Biochemist: The surface our binder covers is a mostly helical patch on a GntR family transcriptional regulator from Corynebacterium. The binder is a 73-residue minibinder that meets it with two helices.

The target sequence is MEQLAASITASINIGILVPGVQLSEVALAQQYGVSRNTLREAFRLLARDGLVEHVPHRGVFVRTMTAHDLKDIYAYRRFVELGAITYAYSDAHRTLDCLRRMRVACDHGEAGMLAENWIDVGNANVDFHQAIVDFVGSAFLTRNARIALAQSRLAFLVHPNGNDVHSPFVKKNRYIVNLLATGEVAAAHDELSTYLDRAESINLKLVADGNEDSE

The starting binder is SNEGLSPESKRLLEILEKKQNEGLDRLFELGEATELAKDNGDTERYEKLREKTKKLKAFLRKLFKRQDEIENQ

The two are predicted to dock like this:
């Protein structure tokens, strides 16, 4: 069950199941080789995690993020990521592991930029920020950050606007990990703070589409 | 990106980036070796590796600073 929900999440993250699309119980049950009841239970887990929604009489859809949703997610990310980055060097082995993962994510994001593969760039960015949270070494923070990062990614999946949207974050990710690798934790924290403000602003533009009302 | 930079500045940035990547790979290797020496109680090797790490970090900070200066002139 949870493995099925994770597989569907992976399909969302690689752009096979795009935001706003209806999830066919029949087609997905056949694809994954599971019963329709098993699939419905996976959908309930995904809905609990905010990745899909049940629309009465219409079915189950990959969630489309609102401006309110994004503001809420970025409030979470600011508290958690800015707090977590100060844990760099709290444990030597975990710090080295997290920094290595961040550098790998930077390599993947840069390769994705070169290939103009915005799906890969977005997934690399999620991996980068997950590693920041993992400086703390808390399974609870790791699980909940994964959910929040997946939701914030949904906005980019709807509007993959090309180089100008992604380039500043790919470069900034490299700069942040380089600061951390040489022990410049306070500077990395300040860069991440500015980064998150900019990311929220861009994501809000992507979902607002000039039709903005708070309700 | 390197838009608006001279061809020579772009070449210098490529060289700096390569040296930074090589230095960071070395720093991670030193970090792993340092923790292994600590775990094994090899105090002499531990202190030697920490000294090397400190020097490499200082060198890398200088490279990052030069890159930043070129990119932001």
């Amino acid at each position: 069950m949870e493995q099925l929900a994770a597989s569907i999440t992976a399909s969302i993250n690689i752009g096979i199941l795009v935001p706003g699309v209806q999830l066919s119980e029949v087609a997905l049950a056949q694809q994954y080789g599971v019963s329709r009841n098993t699939l419905r239970e996976a959908f309930r887990l995904l809905a609990r995690d905010g990745l899909v929604e049940h629309v009465p009489h219409r079915g189950v859809f990959v969630r489309t993020m609102t401006a309110h949703d994004l503001k809420d997610i970025y409030a979470y990310r600011r508290f958690v990521e800015l707090g977590a980055i100060t844990y760099a060097y709290s444990d030597a082995h975990r710090t080295l592991d997290c920094l290595r993962r961040m550098r790998v994510a930077c390599d993947h994001g840069e390769a994705g930029m070169l290939a103009e593969n915005w799906i890969d760039v977005g997934n690399a960015n999620v991996d980068f920020h997950q590693a920041i949270v993992d400086f703390v070494g808390s399974a609870f923070l790791t699980r909940n950050a994964r959910i929040a990062l997946a939701q914030s990614r949904l906005a980019f999946l709807v509007h993959p606007n090309g180089n100008d949207v992604h380039s500043p974050f790919v470069k900034k990710n490299r700069y942040i990990v380089n600061l951390l690798a040489t022990g410049e934790v306070a500077a990395a924290h300040d860069e991440l703070s500015t980064y998150l403000d900019r990311a929220e602003s861009i994501n809000l533009k992507l979902v607002a589409d000039g039709n903005e009302d708070s309700e | 990106s390197n838009e608006g930079l001279s061809p020579e500045s772009k070449r210098l940035l490529e060289i700096l980036e390569k040296k930074q990547n090589e230095g960071l790979d070395r720093l991670f290797e030193l970090g792993e070796a340092t923790e292994l020496a600590k775990d094994n109680g090899d105090t002499e090797r531990y202190e030697k590796l920490r000294e090397k790490t400190k020097k490499l970090k200082a060198f890398l900070r200088k490279l990052f600073k030069r890159q930043d200066e070129i990119e932001n002139q």

What kind of evidence are we discussing?

Structural biologist: Structures and outcomes alike are computed rather than measured, so every statement about binding is a prediction from a modelled interface. Each design is made from the current lead, the best so far, and compared with it.

Biochemist: Leu27, in the binder's first helix, rests against the target's Ala181. What does Leu27Ala do?

Structural biologist: It gives a large predicted loss, and the binder can't be placed reliably. Alanine is probably too short to fill the space that leucine occupies.

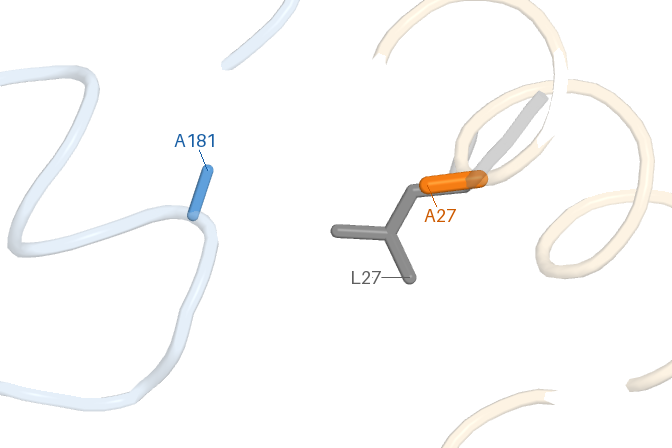
Leu27Ala overlaid on the earlier pose near target Ala181, with the old side chain gray, the new one orange and the target's residues blue. Each close-up shows one of several predicted models, with close polar atoms joined by dashes; a bond that most other predictions lack is treated as absent in the text.

Biochemist: Binder Glu32 forms a salt bridge with target Arg100. What about Glu32Gln?

Structural biologist: Predicted affinity falls, and the binding geometry is uncertain. Glutamine has a similar shape but no charge, so it likely gives up the salt bridge without offering anything in return.

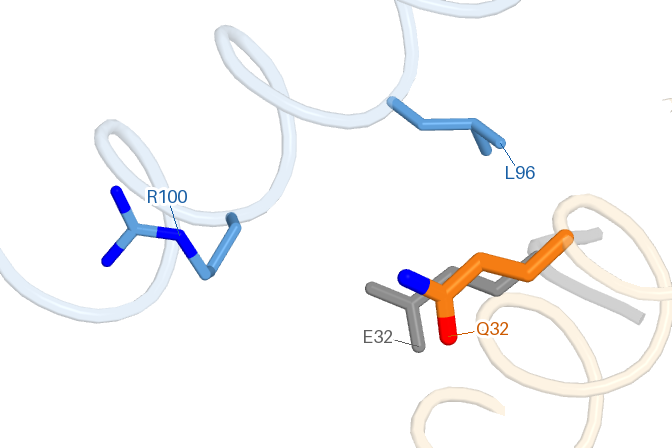
Glu32Gln beside target Leu96 and Arg100.

Biochemist: Binder Leu24 lies against target Arg103. How does Leu24Tyr fare?

Structural biologist: The modelled interaction gets much weaker. There is no dependable arrangement to inspect, but the bulky ring may not fit between the helices.

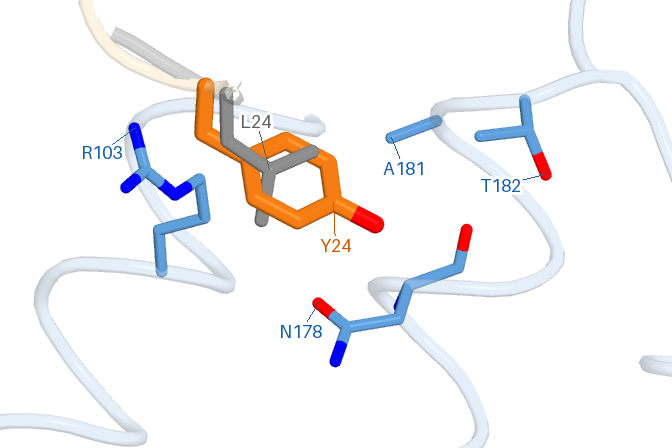
Leu24Tyr overlaid on the earlier pose, with target Arg103, Asn178, Ala181 and Thr182.

Biochemist: Binder Phe28 touches target Leu99, Arg100 and Arg103. What happens with Phe28Tyr?

Structural biologist: That is a predicted loss, with the new contacts unclear. Leucine and the arginines' carbon stems offer a greasy surface, where an added hydroxyl may be hard to accommodate.

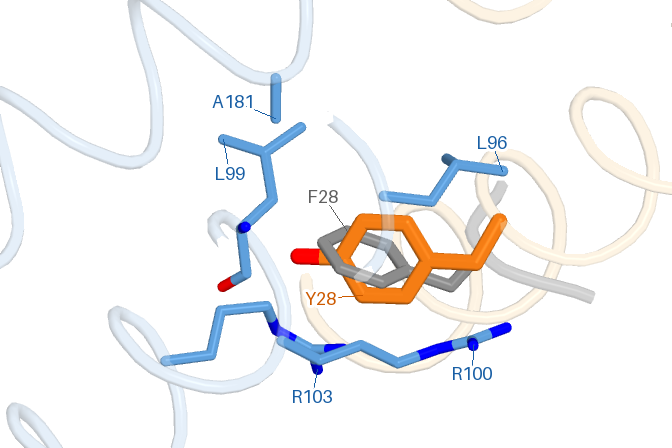
Phe28Tyr among target Leu96, Leu99, Arg100, Arg103 and Ala181.

Biochemist: And Phe28Asp, facing the same leucine and arginines?

Structural biologist: Predicted affinity falls sharply, and no trustworthy complex emerges. Any attraction to the arginines apparently can't replace the ring's hydrophobic contact.

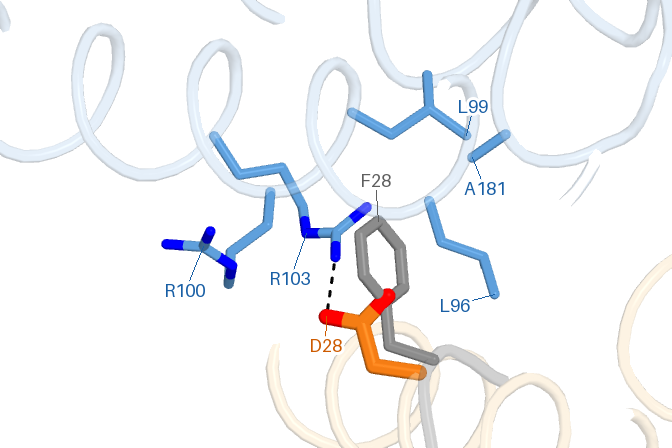
Phe28Asp with target Leu96, Leu99, Arg100, Arg103 and Ala181.

Biochemist: Arg50, in the binder's second helix, has no consistent contact with the target. What does Arg50Gln change?

Structural biologist: Predicted binding is about the same. Glutamine finds no regular partner either, which probably explains it. The starting binder remains the current lead.

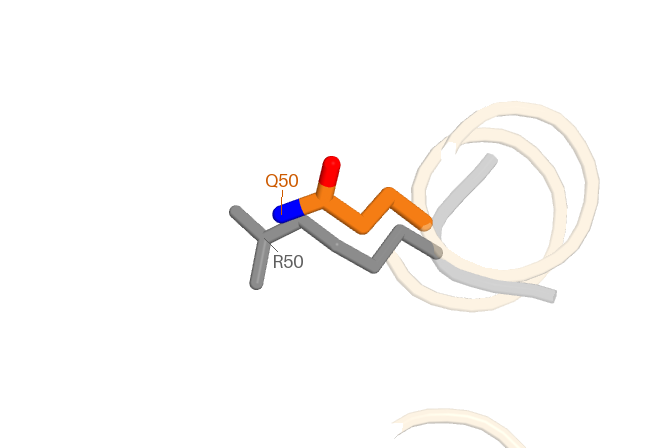
Arg50Gln, with no target residue near enough to draw.

Biochemist: Take Leu24Thr and Asp39Glu together. The leucine contacts target Arg103, while the aspartate only grazes target His93.

Structural biologist: The pair gives a predicted gain and becomes the current lead. The binder shifts, and Thr24 sits against target Asn178 and hydrogen bonds to it, while Glu39 makes no lasting contact. Binder Asn21 now touches target Arg174 and also hydrogen bonds to Asn178, and binder Leu27 reaches target Thr182. Binder Glu17 moves away from the like charge of target Glu110, though binder Glu35 and Arg61 lose packing against target Ala92 and Thr182, respectively. The small, polar threonine seems the likelier contributor, but neither mutation is tested alone.

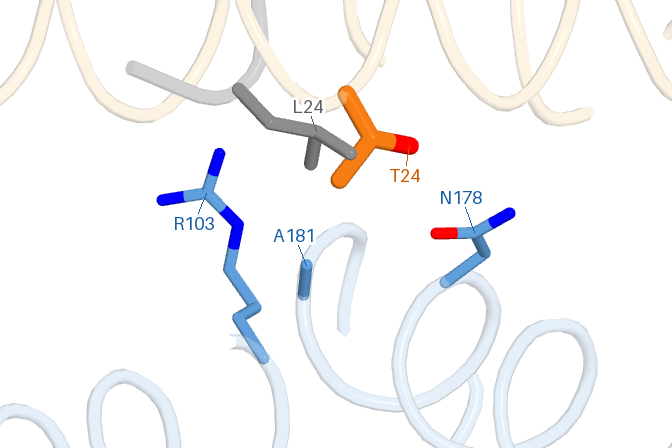
Leu24Thr near target Arg103, Asn178 and Ala181.

Biochemist: In this lead, binder Gln20 leans on target Tyr175. What about Gln20His?

Structural biologist: A large predicted loss follows, leaving the binder's placement in doubt. Perhaps a rigid ring can't lie where the flexible glutamine does.

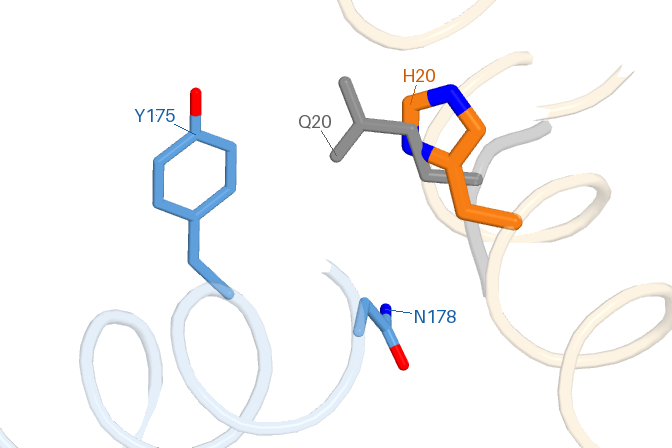
Gln20His beside target Tyr175 and Asn178.

Biochemist: Binder Thr24 has that hydrogen bond to target Asn178. How does Thr24Gln do?

Structural biologist: The modelled interaction becomes far weaker, with no reliable docking. Glutamine can hydrogen bond too, so its extra length is the likely problem, consistent with the tyrosine result here.

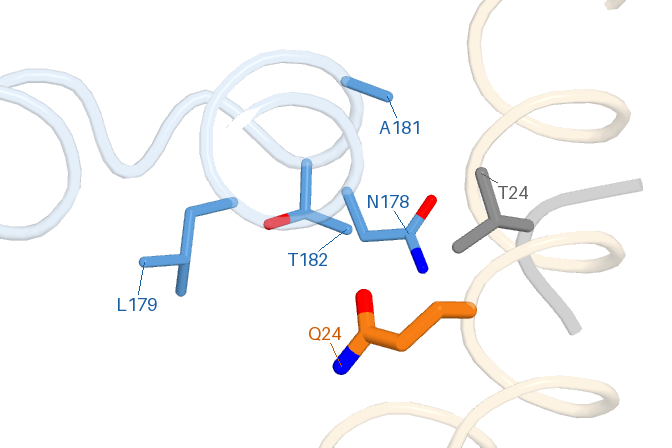
Thr24Gln with target Asn178, Leu179, Ala181 and Thr182.

Biochemist: Leu60, on the binder's second helix, contacts target Thr182. What comes of Leu60Met?

Structural biologist: Predicted affinity rises greatly, making this the current lead. Met60 still meets Thr182, but contacts change elsewhere. Binder Thr24 trades packing against target Asn178 for Arg103, and binder Phe28 gains target Arg100. Binder Leu27 and Phe28 leave target Ala181, and binder Glu17 returns near target Glu110. Flexible methionine may let the helices settle better, though the contacts alone don't explain so large a gain.

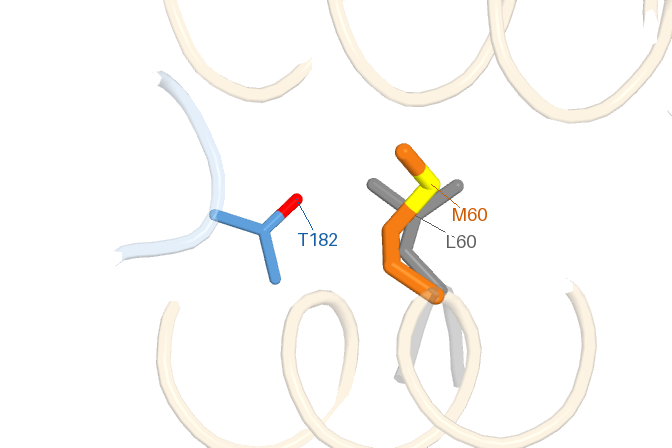
Leu60Met next to target Thr182.

Biochemist: Binder Phe64 spans target Tyr175, Asn178, Leu179, Thr182 and Glu184. What does Phe64Arg give?

Structural biologist: A large predicted loss. Arginine keeps touching Tyr175 and Leu179, hydrogen bonds to Thr182 and the Asn178 backbone, and forms a salt bridge with Glu184. Among other changes, binder Gln20 and Asn21 lose their packing against target Tyr175 and Arg174. The new polar bonds presumably don't repay losing the ring and stripping water from a charge.

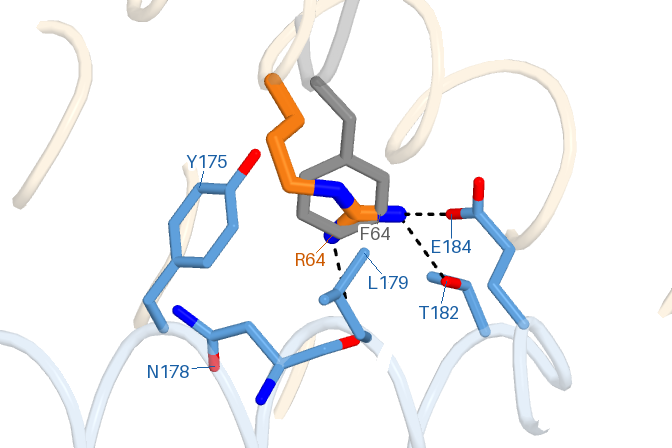
Phe64Arg among target Tyr175, Asn178, Leu179, Thr182 and Glu184.

Biochemist: Binder Phe28 now lies against target Leu96, Leu99, Arg100 and Arg103. What about Phe28Met?

Structural biologist: The modelled interaction gets stronger, and this design becomes the current lead. Methionine keeps the same neighbours, and binder Glu35 regains target Ala92. A pliable hydrophobic chain may follow this surface better than a flat ring.

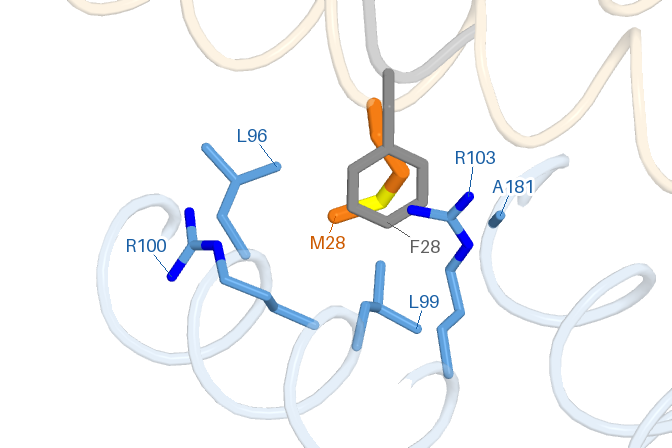
Phe28Met with target Leu96, Leu99, Arg100, Arg103 and Ala181.

Biochemist: Binder Gln20 still rests on target Tyr175. How does Gln20Glu compare?

Structural biologist: Predicted affinity holds roughly level, so the lead stays. Glutamate only brushes target Tyr175 and Asn178, and binder Thr24 loses contact with target Ala181. Alongside the histidine result, this suggests shape matters more than charge here.

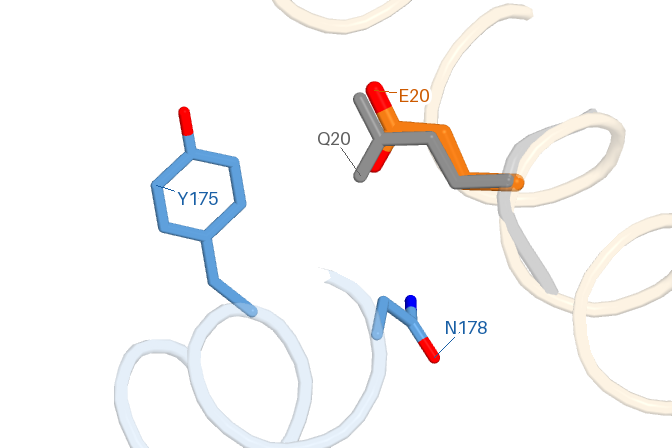
Gln20Glu near target Tyr175 and Asn178.

Biochemist: Binder Met28 covers target Leu96, Leu99, Arg100 and Arg103. What happens with Met28Tyr?

Structural biologist: Predicted affinity falls steeply. Tyrosine touches both arginines and hydrogen bonds to Arg100, but leaves both leucines. Binder Glu32 loses its salt bridge, while binder Gln20 and Phe64 lose target Tyr175 and Glu184, respectively. Again, a polar group seems a poor exchange for hydrophobic contact here.

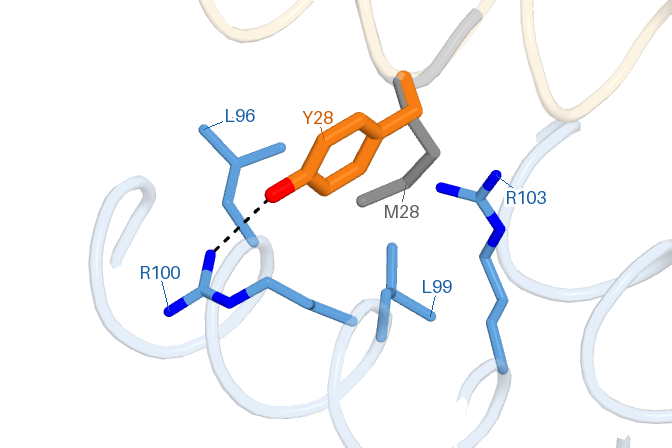
Met28Tyr beside target Leu96, Leu99, Arg100 and Arg103.

Biochemist: Consider Thr24Ser with Lys57His. The threonine touches target Arg103 and Ala181 and hydrogen bonds to Asn178, and the lysine lies against target Thr182.

Structural biologist: Together they make the modelled interaction much weaker, and the binder's position is unresolved. Serine lacks threonine's methyl group and histidine lacks lysine's reach, so either mutation, or both, could be responsible.

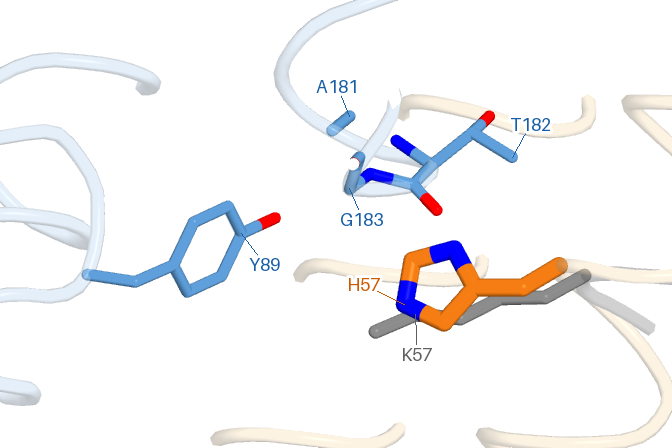
Lys57His overlaid on the earlier pose, with target Tyr89, Ala181, Thr182 and Gly183.

Biochemist: Binder Leu27 now sits against target Thr182. What does Leu27Lys do?

Structural biologist: It brings a large predicted loss, with no convincing bound structure. Burying a charge is probably costly. Taken with the alanine result, this suggests the position needs nonpolar bulk.

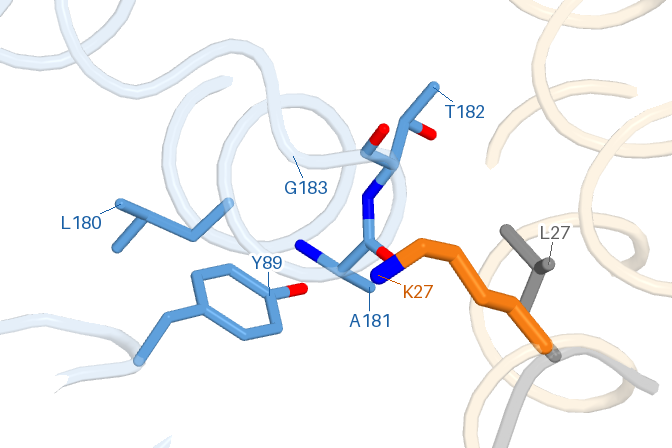
Leu27Lys overlaid on the earlier pose, with target Tyr89, Leu180, Ala181, Thr182 and Gly183.

Biochemist: Binder Glu17 is close to another negative charge, target Glu110. What about Glu17Asp?

Structural biologist: Predicted binding is essentially unchanged, and the lead keeps Glu17. Aspartate is clear of Glu110 and just skims target Arg174, but binder Gln20 loses target Tyr175. Those effects may cancel, or both may be minor.

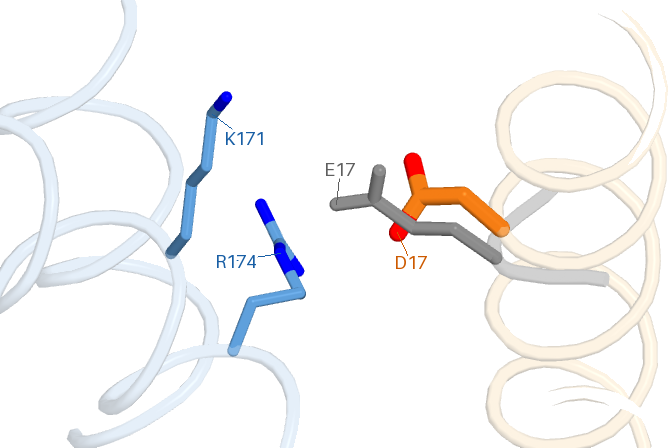
Glu17Asp near target Lys171 and Arg174.

Biochemist: Binder Glu32 still pairs with target Arg100. How does Glu32Tyr fare?

Structural biologist: The modelled interaction is about as strong as before, so the mutation isn't carried forward. Tyrosine gives up the salt bridge and lies against target Leu96. That packing may supply the compensation glutamine lacks.

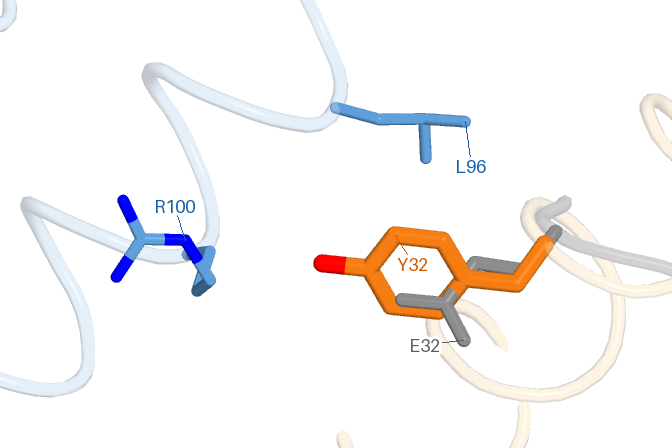
Glu32Tyr beside target Leu96 and Arg100.

Biochemist: Which design is best overall?

Structural biologist: The one carrying Leu24Thr, Phe28Met, Asp39Glu and Leu60Met. It shows a large predicted gain over the start, and its interface is modelled with confidence.

Its sequence is SNEGLSPESKRLLEILEKKQNEGTDRLMELGEATELAKENGDTERYEKLREKTKKLKAFMRKLFKRQDEIENQ

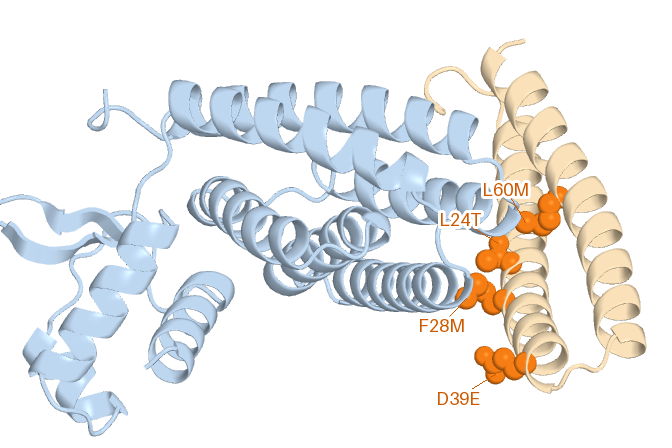
The whole final complex, with the target pale blue, the binder pale orange and the side chains that differ from the start as orange spheres.

Biochemist: So what does this target want from a binder?

Structural biologist: The predictions favor well-fitted hydrophobic contacts with polar links alongside. On the binder's first helix, that means flexible, nonpolar Met28 against target Leu96, Leu99, Arg100 and Arg103, and the bulk of Leu27 against target Thr182. Position 24 appears to suit compact threonine, which joins binder Asn21 in hydrogen bonding to target Asn178. Binder Asp25 and Glu32 form salt bridges with target Arg103 and Arg100, although tyrosine serves about equally at 32.

On the second helix, they favor Met60 against target Thr182 and aromatic Phe64 across the patch around target Tyr175 and Leu179, with binder Arg61 pairing with target Glu184.

In the binder, they argue against long or bulky replacements for Thr24, histidine at 20, a tiny or charged residue at 27, tyrosine or aspartate at 28, and arginine at 64. At 28 and 64, predicted affinity falls when hydrophobic contact is given up, even where new hydrogen bonds appear.